The starting design is an 85-residue helical minibinder that rests its first and third helices against a metalloregulator, an ArsR/SmtB family transcription factor from Paenibacillus.

Target sequence: MKILLTLEKTANIFKLMGDKNRLTILCLLREKELCVCEIVDFLQTSQSNISQHMRKLKDGGLVKESKRGQWVHYSLTEEFEYFNELIDTLPADIKKDLDQLKPKCTC

Starting binder sequence: GLSEEEIMFIVIAQLYREARRQAYRIVNGDKEVNKKEFWKVLDEAMKLLDEIPDPEIAEKVLDLAMEVADDIIEEAKKEKAKRAQ

Backbone model:
């Protein structure tokens, strides 16, 4: 019983990490907290698509929201650390571009 | 040796990684799963599952690992179809 519940949660987390966009979002959040507009800027896809991904990641327990002033930011949860070494690392040039991002939280 | 929980995690992770490789191939050119490569990973996973004493637990782990792989591959097929439209 206990093992079965852990396995189903584990499998769901792997399913969440299977999508290219969700995996990229997780890799970006390893570097810094981001808002939806910053994530949209990096992934070059629709805001509605990103919002759906963020909802799935939040419901799955991989990301959490925090408010910084009037803006909502996303960060990784402690649960994600068990999976951290399974995901890709960002190339160094992408990390530098991420550090130069101008915060714009319109979501 | 490996604990039962470690075996379960490794099996699911192995099929996850192979499914991601196949998904990349589908989206970027290939239309079909490479069954030989997938079967090789599955065979390795089944050898690990033989170490789990309870066959019902081993079967459930395999079922969940296959669900993970199938979900990833089906999403890749949907993405490929959207890009063709």
């Amino acid at each position: 019983m206990k093992i079965l519940l852990t396995l189903e949660k584990t499998a769901n987390i792997f399913k969440l990490m299977g999508d290219k966009n969700r995996l990229t979002i997780l890799c970006l959040l390893r570097e810094k907290e981001l808002c939806v507009c910053e994530i949209v800027d990096f992934l070059q896809t629709s805001q509605s698509n990103i919002s759906q991904h963020m909802r799935k990641l939040k419901d799955g327990g991989l990301v959490k929201e925090s408010k910084r002033g009037q803006w909502v930011h996303y960060s990784l949860t402690e649960e994600f650390e068990y999976f951290n070494e399974l995901i890709d690392t960002l190339p160094a040039d992408i990390k530098k571009d991420l550090d130069q991002l101008k915060p714009k939280c319109t979501c | 040796g490996l604990s039962e929980e470690e075996i379960m995690f490794i099996v699911i992770a192995q099929l996850y990684r192979e499914a991601r490789r196949q998904a990349y191939r589908i989206v970027n050119g290939d239309k079909e799963v490479n069954k030989k490569e997938f079967w090789k990973v599955l065979d390795e996973a089944m050898k690990l599952l033989d170490e789990i004493p309870d066959p019902e637990i081993a079967e459930k782990v395999l079922d969940l690992a296959m669900e993970v792989a199938d979900d990833i591959i089906e999403e890749a097929k949907k993405e490929k179809a959207k890009r063709a439209q």

On the binder's first helix, Phe9, Ile12, Ala13 and Tyr16 gather around target Phe14, while Arg20 touches target Leu23. On its third helix, Val61, Leu64 and Val68 together cover target Leu7, Ala11 and Phe14. Binder Lys60 and Glu67 form salt bridges with target Glu8 and Lys15, respectively. All structures and outcomes here are computed, with no measurements behind them.

## Design 1: I12K

What happens when lysine replaces Ile12 in the binder's first helix?

Prediction: I12K ranks far worse than the start. Isoleucine lies against target Phe14, whereas the lysine design cannot be placed reliably. Burying a charge beside an aromatic ring is probably costly.

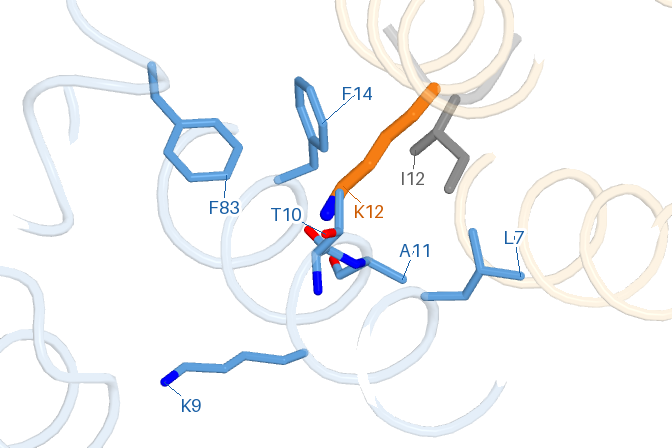
I12K overlaid on the earlier pose, with the old side chain gray, the new one orange and target residues, including Leu7 and Phe14, blue. Only one of the repeated predictions is pictured each time, with dashes for its possible hydrogen bonds; some don't hold up in repeat predictions, and the text doesn't count them.

## Design 2: R20V

How does valine fare in place of Arg20, farther along the same binder helix?

Prediction: R20V is computed to be strongly unfavorable. Arginine reaches target Leu23, but no dependable pose emerges with valine, which may lack the necessary length and polar tip.

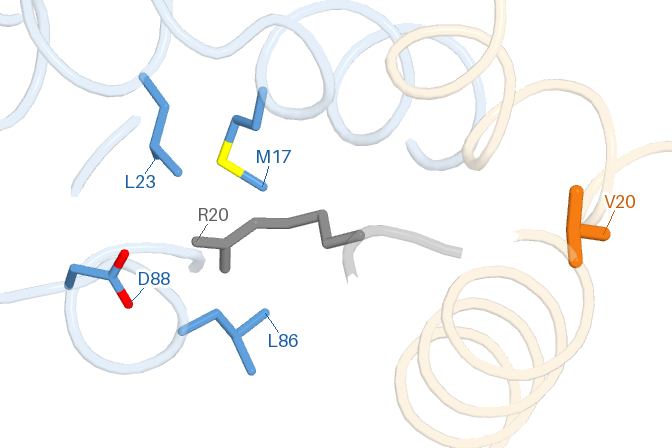
R20V on the earlier pose, with target Met17, Leu23, Leu86 and Asp88.

## Design 3: Y16M

What does methionine do at binder Tyr16, in the first helix?

Prediction: Y16M is expected to be very damaging. Tyrosine contacts target Phe14 and Met17 and hydrogen-bonds to the Met17 backbone. Methionine offers neither ring nor hydroxyl, which may be why its complex is uncertain.

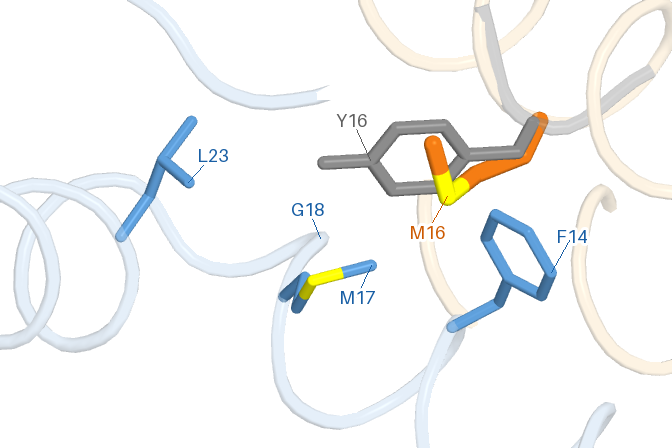
Y16M on the earlier pose, beside target Phe14 and Met17.

## Design 4: F9D

What follows from aspartate at binder Phe9, early in the first helix?

Prediction: The modelled interface deteriorates sharply with F9D. Phenylalanine meets target Phe14 and Phe83, while aspartate yields no trustworthy arrangement. A small, charged group seems poorly matched to this aromatic patch.

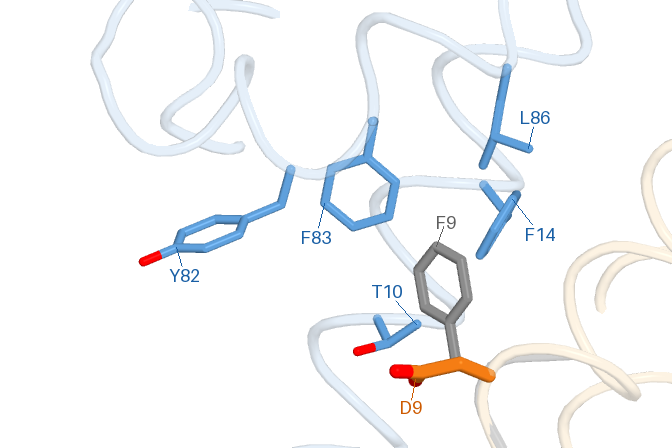
F9D on the earlier pose, with target Phe14, Phe83 and Leu86.

## Design 5: Y16I

How does isoleucine compare with the binder's Tyr16?

Prediction: Y16I ranks far worse. Tyrosine's contacts with target Phe14 and Met17 give way to an uncertain pose. As with methionine, hydrophobic character alone appears insufficient.

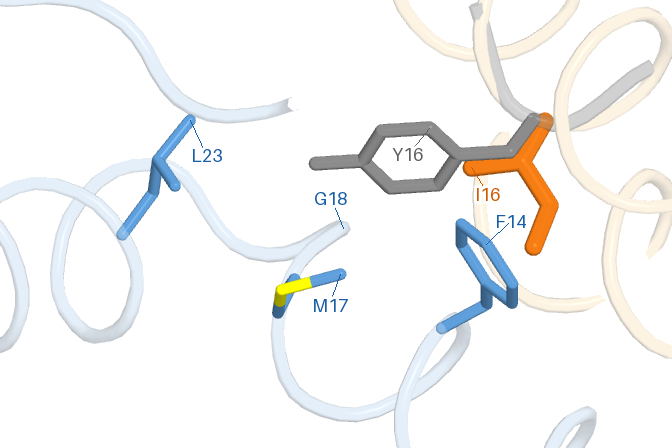
Y16I on the earlier pose, near target Phe14, Met17 and Gly18.

## Design 6: F9W

What happens when binder Phe9 becomes tryptophan?

Prediction: F9W is computed to be unfavorable, leaving the start as the best design so far. The binder shifts, and the new ring meets target Leu4, Leu86 and Ile87 instead of Phe14 and Phe83. Tryptophan may be too bulky for the original niche.

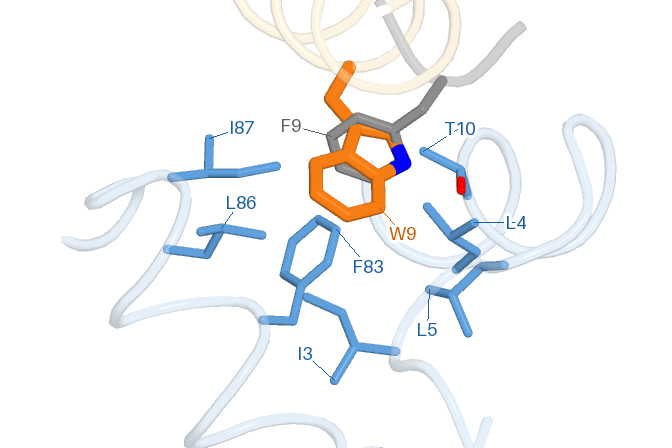
F9W with target Leu4, Phe83, Leu86 and Ile87.

## Design 7: K60D

What comes of reversing the charge at Lys60 in the binder's third helix?

Prediction: K60D ranks better and is carried forward. Lysine's contact with target Leu4 and salt bridge to Glu8 disappear, and aspartate finds no lasting partner. The pose shifts, however: binder Phe9 gains target Thr10, Ile87 and Leu90, while binder Val61 leaves target Leu7. The benefit may come from this new seating.

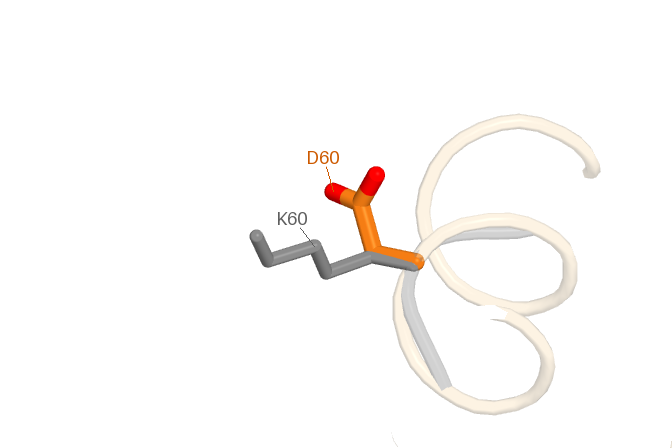
K60D, with the old binder laid onto the new pose.

## Design 8: R20E

With K60D in place, how does glutamate fare at binder Arg20?

Prediction: R20E is expected to destabilize the complex greatly. Arginine now rests on target Gly18 and hydrogen-bonds to the backbone of target Leu101. Glutamate only grazes target Met17 and Gly18, and its side chain cannot donate such a bond. New contacts from binder Ile12 to target Thr10 and binder Val61 to target Leu7 apparently do not compensate.

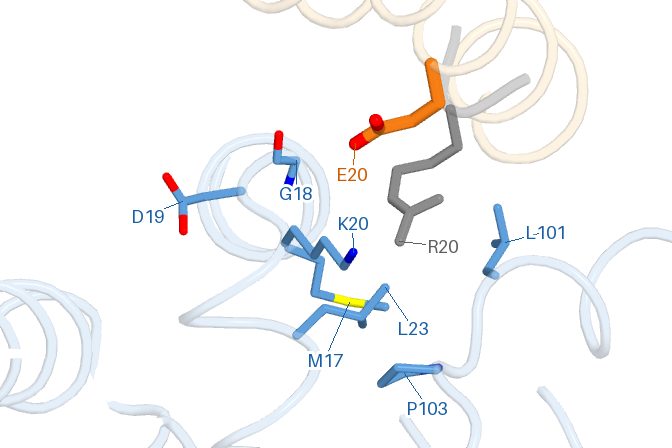
R20E with target Met17, Gly18 and Leu101.

## Design 9: I72L

What happens when Ile72, in the binder's third helix, becomes its isomer leucine?

Prediction: The modelled interface deteriorates with I72L. Isoleucine sits against target Gly18, which leucine merely brushes. Binder Arg20 also loses that glycine, and binder Glu75 loses a salt bridge to target Arg22, although binder Glu67 gains packing against target Lys15. Where the side chain branches seems to matter.

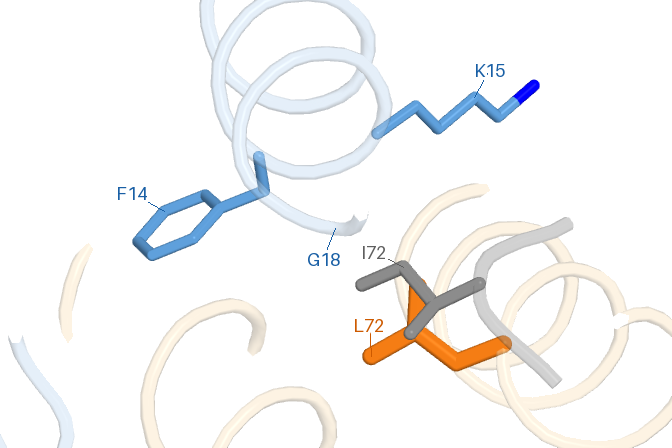
I72L with target Phe14, Lys15 and Gly18.

## Design 10: R20K

How does lysine, also positively charged, compare with binder Arg20?

Prediction: R20K ranks worse. Lysine keeps the contact with target Gly18 and the hydrogen bond to the Leu101 backbone, and adds packing against that leucine. The contacts do not explain the decline.

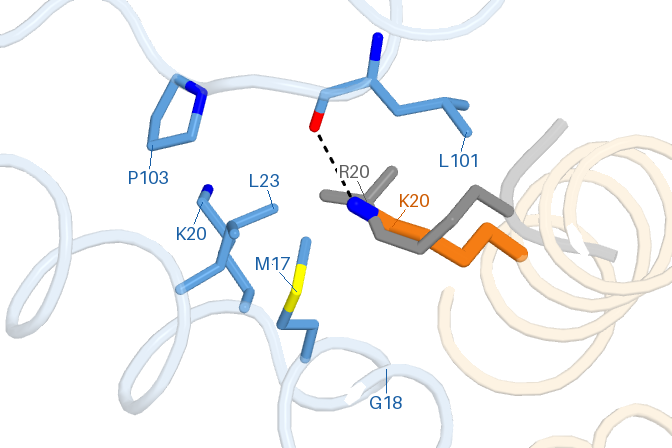
R20K with target Gly18, Leu23 and Leu101.

## Design 11: V68Y

What does tyrosine do at Val68 in the binder's third helix?

Prediction: V68Y is computed to be highly unfavorable. Valine nestles among target Ala11, Phe14 and Lys15, but the tyrosine design has no reliable placement. There is probably too little room for the ring.

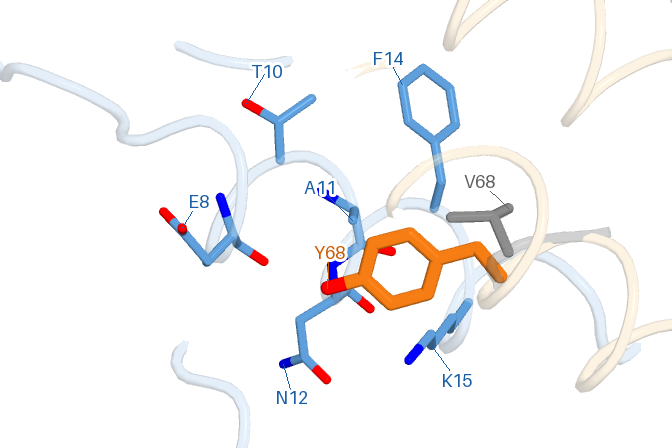
V68Y on the earlier pose, with target Ala11, Phe14 and Lys15.

## Design 12: Y16L

How does leucine fare at binder Tyr16?

Prediction: Y16L is expected to be severely damaging. No convincing pose replaces the one in which tyrosine engages target Phe14 and Met17. Methionine, isoleucine and leucine all point to a need for the ring, its hydrogen-bonding hydroxyl, or both.

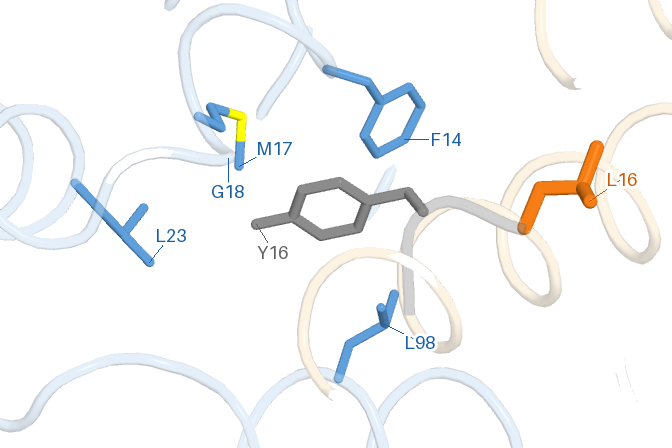
Y16L on the earlier pose, with target Phe14, Met17 and Leu98.

## Design 13: D71E

What follows from lengthening Asp71 to glutamate in the binder's third helix?

Prediction: The modelled interface improves, and D71E joins K60D. Aspartate already touches target Lys15, but glutamate adds a salt bridge, plausibly thanks to its extra methylene. Elsewhere, binder Glu5 and Phe9 gain target Ile3 and binder Glu6 gains target Met1, while binder Arg20 loses its hydrogen bond to target Leu101.

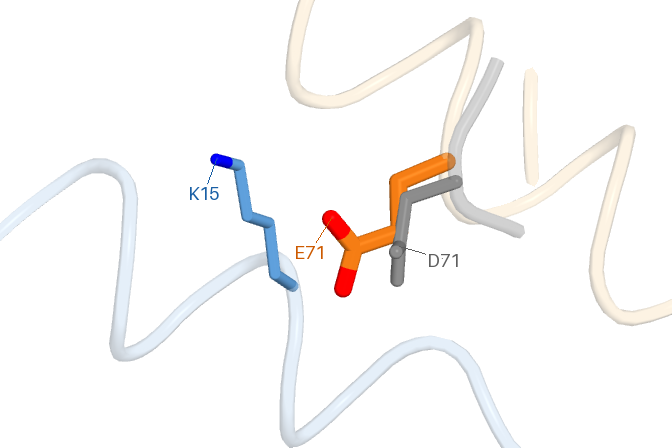
D71E beside target Lys15.

## Design 14: R20E

What does glutamate at binder Arg20 do in the K60D+D71E design?

Prediction: R20E ranks worse here too. The position trades target Gly18 for Leu101. The binder's first helix gains contacts with target Leu90, Pro91 and Ile94 but loses those just made with Met1 and Ile3. Arginine lacks its hydrogen bond in this background, so that bond alone is unlikely to explain its advantage.

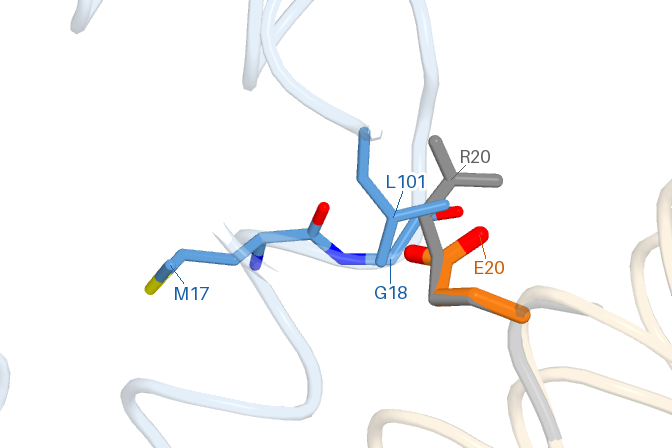
R20E with target Met17, Gly18 and Leu101, the old binder laid onto the new pose.

## Design 15: D60K

What happens if binder Asp60 returns to lysine?

Prediction: D60K is expected to be tolerated, ranking about the same, and the best design so far keeps aspartate. That residue has no steady partner, and lysine only skims target Leu7, without its former salt bridge. The pose shifts, trading contacts at target Met1 and Ile3 for others at Leu86 and Leu90. Aspartate's earlier advantage thus seems to depend on context.

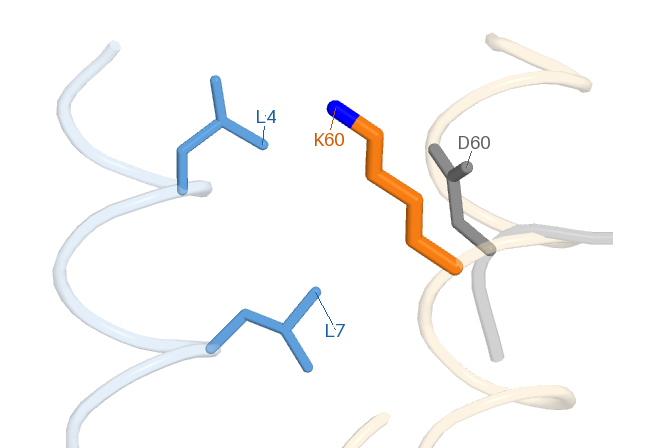
D60K with target Leu4 and Leu7.

## Design 16: E5D

What follows from shortening Glu5 to aspartate in the binder's first helix?

Prediction: E5D is computed to be unfavorable. Glutamate lies against target Ile3, which aspartate scarcely reaches. Binder Phe9 also loses target Ile87, and binder Glu75 loses a salt bridge to target Lys56, suggesting that the effect spreads across the interface.

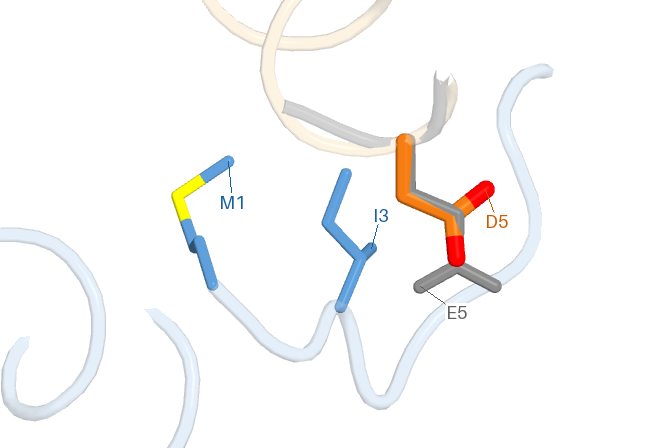
E5D with target Met1 and Ile3, the old binder laid onto the new pose.

## Design 17: R20H

How does histidine compare with binder Arg20?

Prediction: R20H is expected to destabilize the complex. Histidine keeps target Gly18 and adds Leu101, and the first helix gains contacts with target Pro91, Asp97 and Leu98. Binder Glu75 escapes the like charge of target Asp19 but loses salt bridges to target Arg22 and Lys56. Those losses may outweigh the gains.

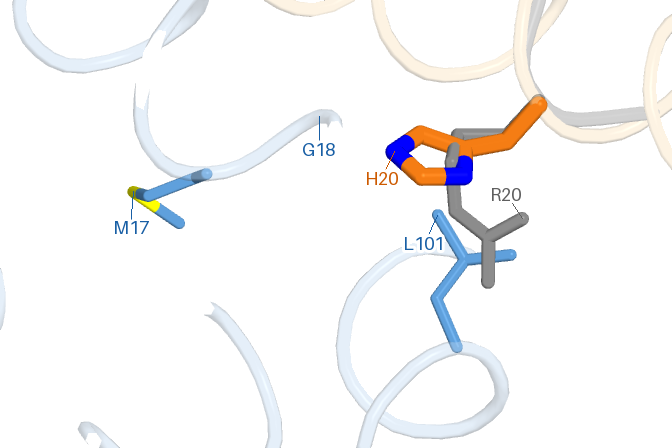
R20H with target Met17, Gly18 and Leu101, the old binder laid onto the new pose.

## Design 18: L15F

What does phenylalanine do at Leu15 in the binder's first helix?

Prediction: L15F is expected to be advantageous and is kept. Neither side chain touches the target consistently, so the effect is probably indirect, perhaps through packing within the binder. Binder Ile10, Ala13 and Tyr16 gain target Pro91, Leu90 and Leu98, respectively, while binder Glu6 and Phe9 release target Met1 and Ile3.

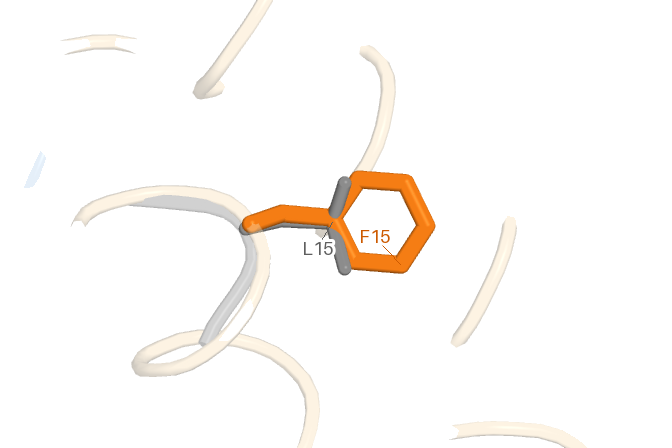
L15F, with the old binder laid onto the new pose.

## Design 19: L64R

How does arginine fare at Leu64 in the binder's third helix?

Prediction: L64R ranks far worse than the best design so far. Leucine covers target Leu7, Glu8 and Ala11, of which arginine retains only Leu7. The pose shifts, and the contacts gained with L15F vanish. A long, charged side chain appears ill suited to this largely nonpolar spot.

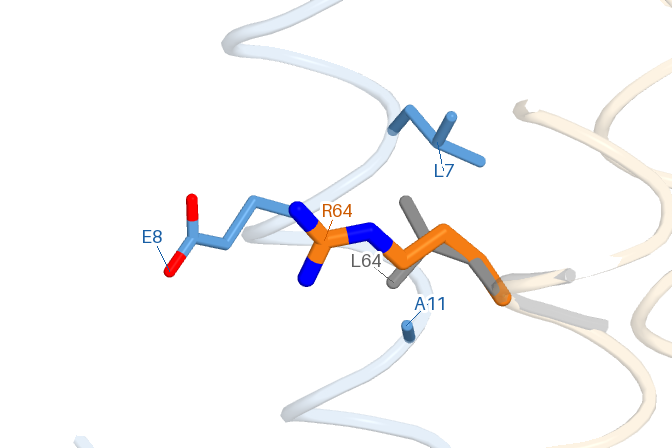
L64R with target Leu7, Glu8 and Ala11.

## The resulting binder

The best design overall is L15F+K60D+D71E, which ranks far better than the start and has a confidently predicted interface.

Final binder sequence: GLSEEEIMFIVIAQFYREARRQAYRIVNGDKEVNKKEFWKVLDEAMKLLDEIPDPEIAEDVLDLAMEVADEIIEEAKKEKAKRAQ

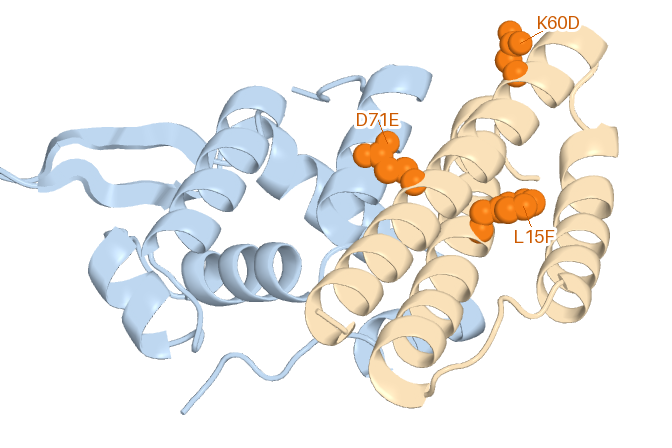
The whole final complex, with the target pale blue, the binder pale orange and the side chains of L15F+K60D+D71E as orange spheres.

What does this target want from a binder?

The predictions favor a closely fitted hydrophobic center around target Leu7, Ala11 and Phe14. On the binder, that means phenylalanine at 9, nonpolar Ile12 and Leu64, a compact valine at 68, and tyrosine at 16, which combines ring packing with a hydrogen bond to the backbone of target Met17. Over target Gly18, they prefer binder Ile72 to leucine and binder Arg20 to every alternative tried.

Around that center, the models favor charged side chains with enough reach. Binder Glu67 and Glu71 pair with target Lys15, and binder Glu5 ranks above the shorter aspartate. The final model also links binder Glu75 to target Arg22 and binder Arg17 and Arg21 to target Asp97, though no replacement tests those positions. Binder Phe15 and Asp60 appear to help indirectly, the latter only in some contexts.

The predictions argue against charge at binder positions 9, 12 and 64, oversized rings at 9 and 68, and nonaromatic substitutes at 16. They favor preserving this central fit, since added contacts at the edges do not reliably improve a design.